# Designing a minibinder against a DUF551 protein

The target is a DUF551 domain-containing protein from Enterobacteriaceae, or possibly one domain of it. Its site includes strand residues Gln33 to Val35, Arg51 and Glu53, and loop residues around Lys43 and from Thr54 to His60.

Target sequence: MVQEMIMEWVKCSERMPEIRKTVIGWNGYGVRQCVYTRNDYAKTQKGREPRFETVTWIWHGVTHWMPLPEPPTE

Starting binder, 75 residues: DNLSSYGPIYISYDKIYGVIIIRILVPEKKADEIRKEAVKLVKEIFKKSKWEIDVAYILEIGDNTYVSVELVPKQ

Predicted structure:
Amino acid sequence: MVQEMIMEWVKCSERMPEIRKTVIGWNGYGVRQCVYTRNDYAKTQKGREPRFETVTWIWHGVTHWMPLPEPPTE
Amino acid sequence: DNLSSYGPIYISYDKIYGVIIIRILVPEKKADEIRKEAVKLVKEIFKKSKWEIDVAYILEIGDNTYVSVELVPKQ
């Protein structure tokens, strides 16, 4: 079976991405590169929970994500 | 010395977490060194304020490396 190159969104309600792996996220308004990460040494429980982050800020409301495509080989 | 000498700086406030985030784009090979220096500088800058450092960490997004310093209100 030949599968087309289909990029599928994964619902955060079903499965979260790996910690500290860059992914593409969707929050209902925009698509952005982001990372799902955790700070084990933050002083508060909320600060130690995993969260999505973009380049400049904590990104709230992410409902879907997908892996980055692999770089081309040729 | 100031933080901008290491790279572009981004500053934001997150009202849900109640934190100030200072983020610096840095060369990956110097990230740990810059993280340590950033902690020293930010602590000095904010020493007489109501803010203190909660955590400082290295954040990688795509091919870019950032030093991130988060500040919370003093208890």

All structures and binding verdicts here come from computation, not experiment. Each trial mutates the parent, meaning the best binder so far.

## Trial 1

What happens with histidine in place of Ile61?

Prediction: It is strongly damaging. On the binder's third strand, Ile61 rests against the target's Gln33, Val35, Thr54 and Val55. Histidine yields no reliable bound model, perhaps because its polar ring fits this partly hydrophobic patch poorly.

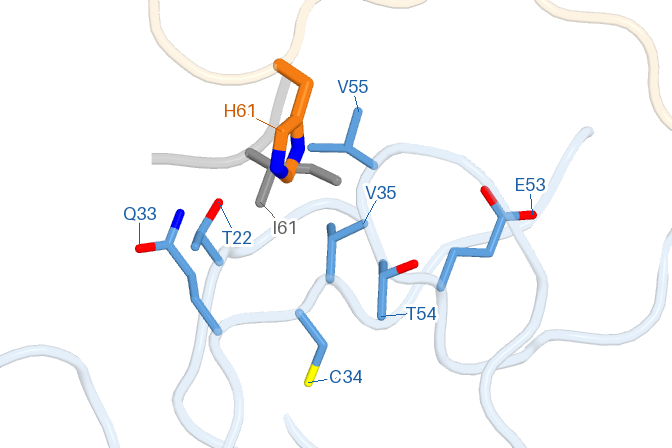
Histidine in place of Ile61 near the target's Val35 and Val55, with the old side chain gray, the new orange and target residues blue. Dashes in these pictures mark polar contacts in a single prediction; the text counts only contacts that most of the models share.

## Trial 2

What about tyrosine in place of Asp54 and histidine in place of Tyr57?

Prediction: Binding weakens sharply. In the parent's third strand, Asp54 hydrogen-bonds to the target's Lys43 backbone, and Tyr57 to its Arg51 and Glu53. The mutant cannot be placed confidently, and either mutation could be responsible.

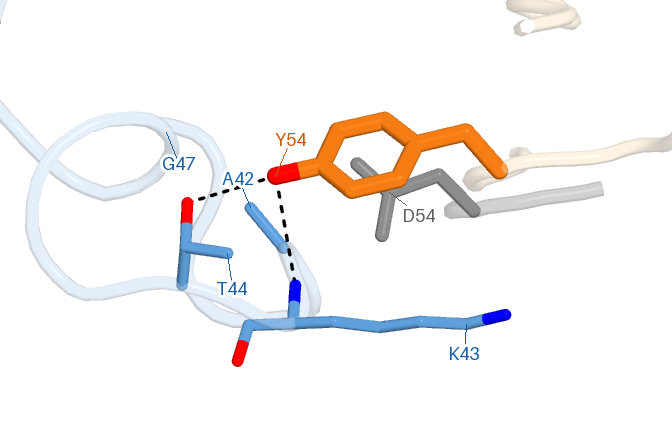
Tyrosine in place of Asp54, beside the target's Ala42, Lys43 and Thr44.

## Trial 3

How do leucine in place of Ile16 and asparagine in place of Tyr57 fare?

Prediction: They are tolerated, with no clear gain. Loop residue Leu16 still touches the target's His60 and bonds through its backbone to target Lys46. Asn57 exchanges hydrogen bonds to the target's Arg51 and Glu53 for one to Asn39. Gains may offset losses, and the parent stays.

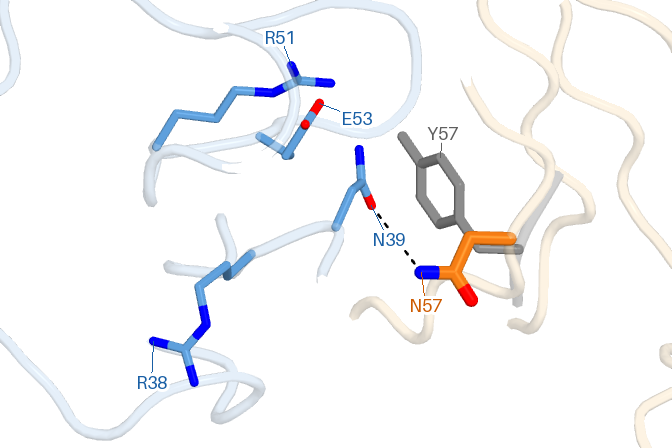
Asparagine in place of Tyr57, with the target's Asn39, Arg51 and Glu53.

## Trial 4

What follows from phenylalanine in place of Tyr17 and glutamate in place of Leu59?

Prediction: The complex is greatly destabilized, leaving no credible binding pose. The parent's loop residue Tyr17 lies against the target's Lys46, Arg51, Ile58 and His60, and its strand residue Leu59 against target Val35. Putting charge on that valine seems riskier than losing a hydroxyl, but the effects are not separated.

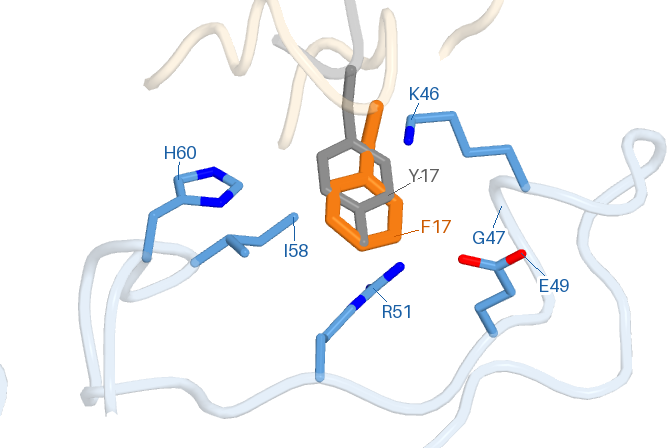
Phenylalanine in place of Tyr17, among the target's Lys46, Arg51, Ile58 and His60.

## Trial 5

What about lysine in place of Arg23 and glutamine in place of Tyr66?

Prediction: The pair is advantageous and becomes the parent. On the second strand, Lys23 keeps the salt bridge to the target's Glu53 and trades hydrogen bonds to the target backbone for packing against Thr56 and Trp57. On the fourth, Gln66 hydrogen-bonds to the backbone of target Val55, a residue tyrosine merely leaned on. Either mutation may supply the gain.

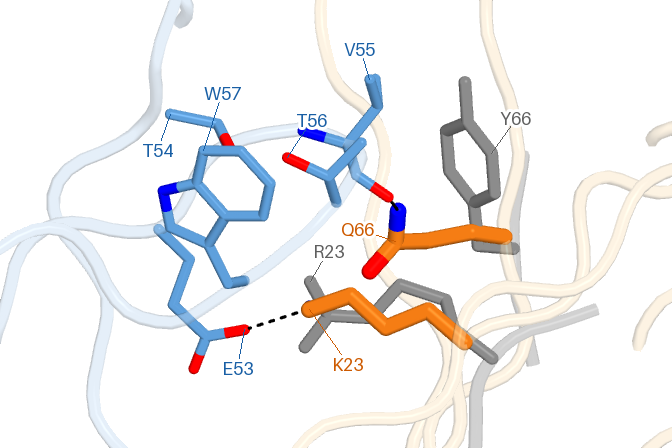
Lysine in place of Arg23 and glutamine in place of Tyr66, beside target residues Glu53 to Trp57.

## Trial 6

What does histidine in place of Tyr57 do alone?

Prediction: It weakens binding. His57 hydrogen-bonds to the target's Asn39 but loses tyrosine's bonds to Arg51 and Glu53, probably through shorter reach. Asparagine gave up those bonds harmlessly in trial 3, with another parent and a second mutation, so their value may depend on context.

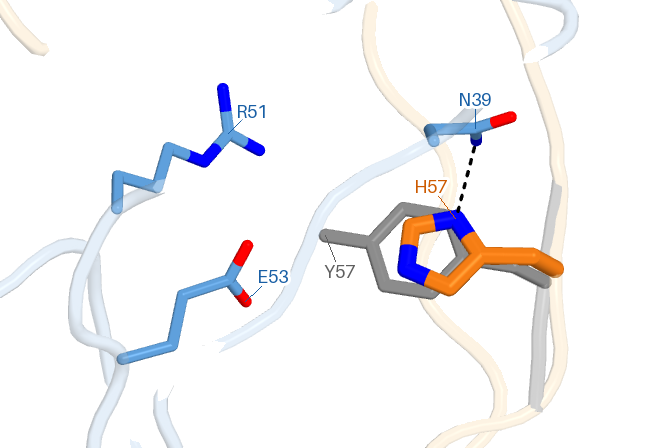
Histidine in place of Tyr57, with the target's Asn39, Arg51 and Glu53.

## Trial 7

How do glutamine in place of Asp54 and tyrosine in place of Gln66 compare?

Prediction: They underperform the parent in silico. Gln54 hydrogen-bonds to the target's Thr44 instead of its Lys43 backbone, while Tyr66 gives up the bond to target Val55. The binder's Lys23 also leaves target Trp57. Lost backbone bonds could explain the decline, though neither mutation is isolated.

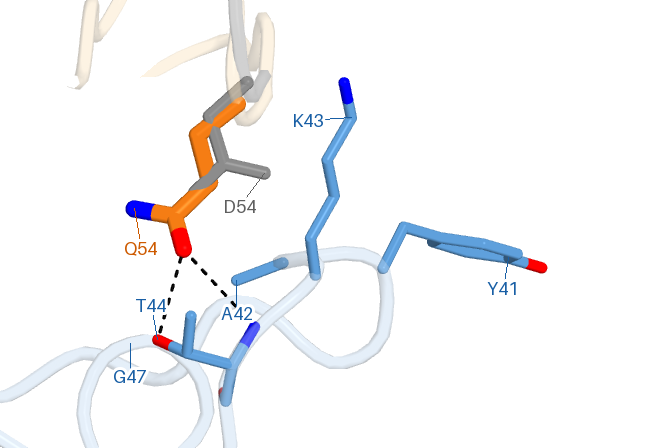
Glutamine in place of Asp54, near the target's Lys43 and Thr44.

## Trial 8

What happens with arginine in place of Glu52 and lysine in place of Glu70?

Prediction: The pair is severely harmful, and no convincing complex emerges. The parent's strand residues Glu52 and Glu70 form salt bridges with the target's Lys43 and Arg51, respectively. Reversing both charges probably turns attraction into repulsion.

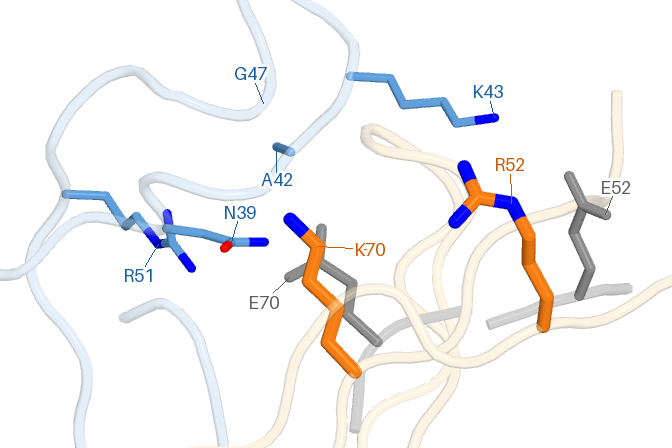
Arginine in place of Glu52 and lysine in place of Glu70, with the target's Lys43 and Arg51.

## Trial 9

What about aspartate in place of Glu70?

Prediction: It stabilizes the complex and is carried forward. The shorter acid keeps the salt bridge to target Arg51. Elsewhere, the binder's Asp54 gains hydrogen bonds to the target's Lys43 and Thr44, while its Glu52 loses the salt bridge and its Ile16 a backbone bond. The shorter link may seat the binder more favorably.

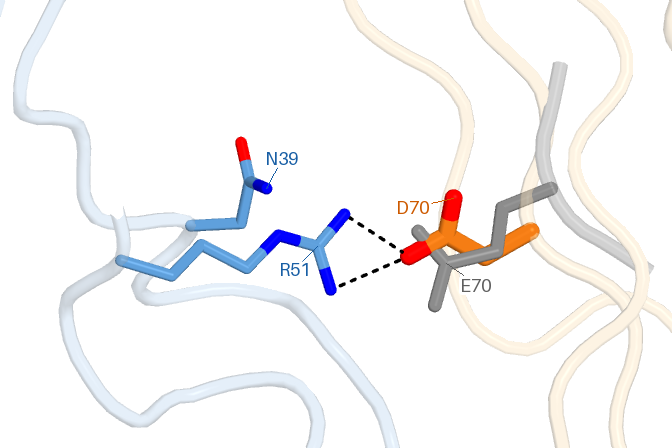
Aspartate in place of Glu70, with the target's Asn39 and Arg51.

## Trial 10

What is the effect of valine in place of Ile61?

Prediction: It is harmless but no advance, so isoleucine stays. Valine loses the target's Gln33 yet still covers Cys34, Val35, Thr54 and Val55, suggesting that a smaller branched hydrophobic residue suffices.

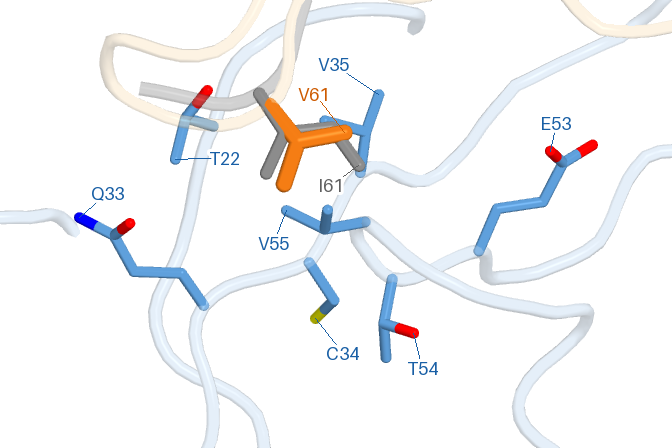
Valine in place of Ile61, among the target's Gln33, Cys34, Val35 and Val55.

## Trial 11

How do serine in place of Val55 and leucine in place of Ile61 fare?

Prediction: Together they weaken binding. Leu61 keeps all of isoleucine's partners. Third-strand Ser55 replaces valine's packing against the target's Asn39 and Ala42 with a hydrogen bond to Asn39 and contact with Tyr41. The binder's Asp54 also loses its recently gained bonds. Serine looks the likelier cause, but this is unproven.

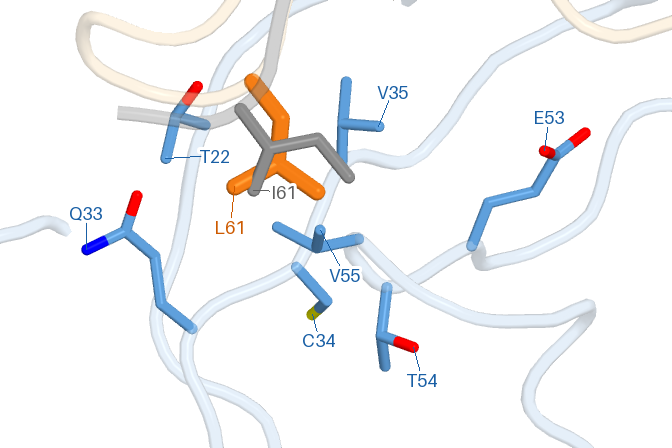
Leucine in place of Ile61, near the target's Val35, Thr54 and Val55.

## Trial 12

What follows from tryptophan in place of Tyr17 and leucine in place of Ile21?

Prediction: The pair outperforms the parent in silico and replaces it. Trp17 leaves the target's His60 but retains Lys46, Arg51 and Ile58, adding Gly47, Glu49 and Pro50. Second-strand Leu21 reaches the target's Trp57 as well as Ile58. Both plausibly bury more surface, so neither earns sole credit.

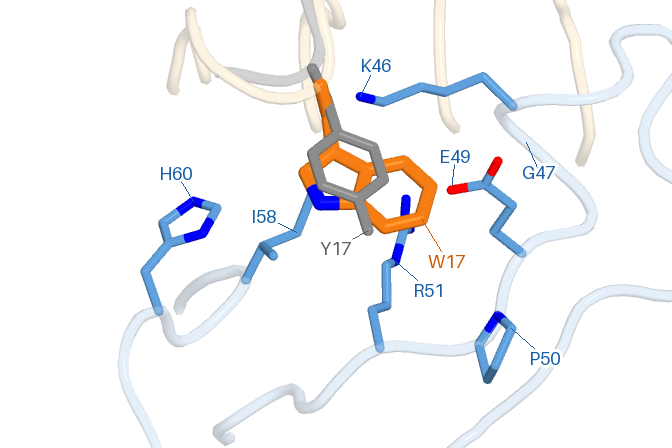
Tryptophan in place of Tyr17, with the target's Lys46, Gly47, Pro50 and Arg51.

## Trial 13

What does methionine in place of Leu25 do?

Prediction: It is tolerated without benefit, so leucine remains. Either hydrophobic side chain touches target Val55 from the second strand. The binder's Ile16 loses its backbone bond to target Lys46 at no evident cost.

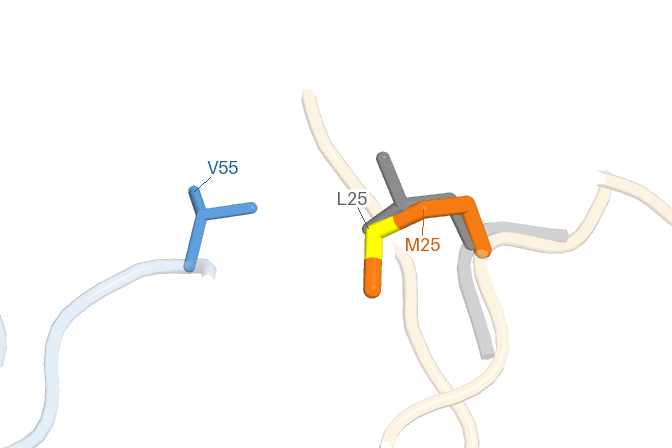
Methionine in place of Leu25, beside the target's Val55.

## Trial 14

What about aspartate in place of Leu59?

Prediction: It is highly damaging, with no dependable bound structure. Leu59 nestles against the target's Val35, Thr37 and Glu53. An acid here probably sacrifices hydrophobic packing and repels Glu53, which would also fit glutamate's result in trial 4.

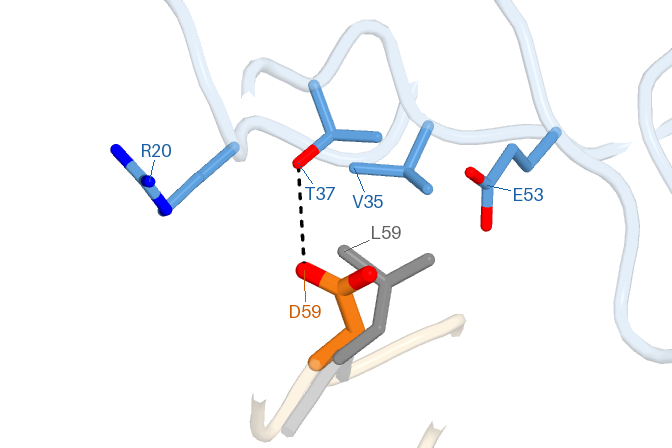
Aspartate in place of Leu59, near the target's Val35, Thr37 and Glu53.

## Trial 15

How do asparagine in place of Asp14 and glutamine in place of Ile16 compare?

Prediction: They destabilize the complex. First-strand Asn14 keeps its hydrogen bond to target His60 but no longer packs against it. Gln16 adds a bond to that histidine and loses the backbone bond to target Lys46. Removing a charge or a hydrophobic side chain may outweigh the new bond.

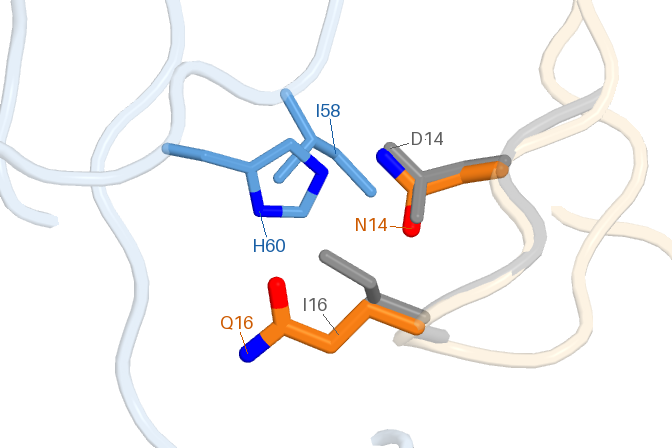
Asparagine in place of Asp14 and glutamine in place of Ile16, with the target's Ile58 and His60.

## Trial 16

What happens with methionine in place of Leu25 and tyrosine in place of Asp54?

Prediction: The combination is harmful. Met25 loses steady contact with the target. Tyr54 still bonds to target Thr44 and lies against Ala42, Lys43 and Gly47, but forfeits the hydrogen bonds to the Lys43 backbone. Since methionine alone was tolerated in this parent, tyrosine is the likely cause.

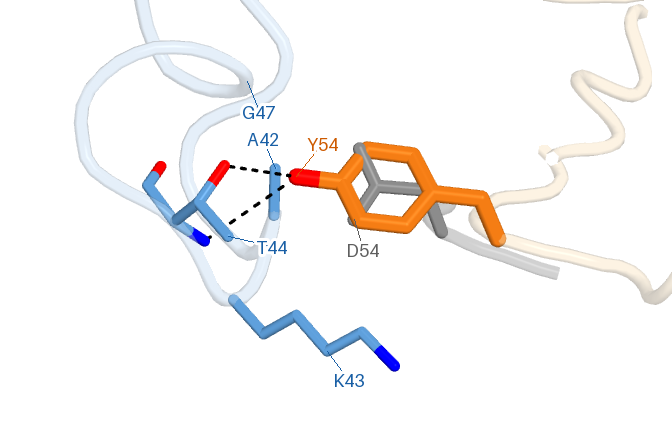
Tyrosine in place of Asp54, among the target's Ala42, Lys43, Thr44 and Gly47.

## What this target wants

The best design comes from trial 12 and carries Trp17, Leu21, Lys23, Gln66 and Asp70. It is predicted to bind far better than the starting binder, with a confidently modelled interface.

Final sequence: DNLSSYGPIYISYDKIWGVILIKILVPEKKADEIRKEAVKLVKEIFKKSKWEIDVAYILEIGDNTQVSVDLVPKQ

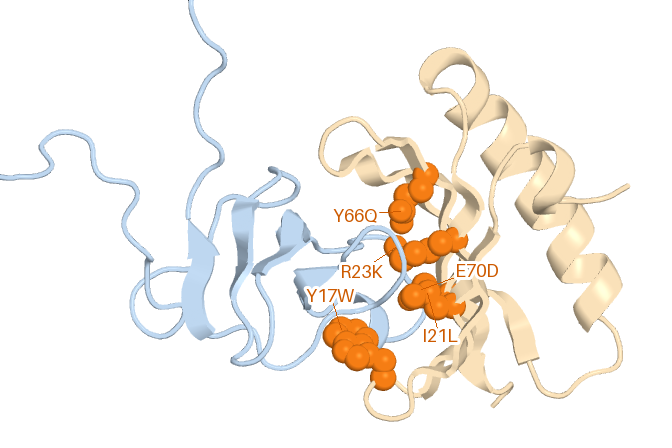
The final complex, with the target pale blue, the binder pale orange and side chains that differ from the start as orange spheres.

The predictions favor hydrophobic binder residues over the target's Val35: leucine at 59, and isoleucine or valine at 61. They also favor tryptophan at 17 together with leucine at 21, covering the target's Lys46 to Arg51 region and Ile58.

Among polar contacts, they favor the binder's Asp70 opposite target Arg51, Asp54 at the target's Lys43 backbone, and Tyr57 reaching the target's Arg51 and Glu53. Binder Lys23 and Gln66, introduced together, engage the target's Glu53 and Val55 backbone.

The predictions argue against an acid at binder position 59, histidine at 57 or 61, tyrosine at 54, and reversing the charges at both 52 and 70.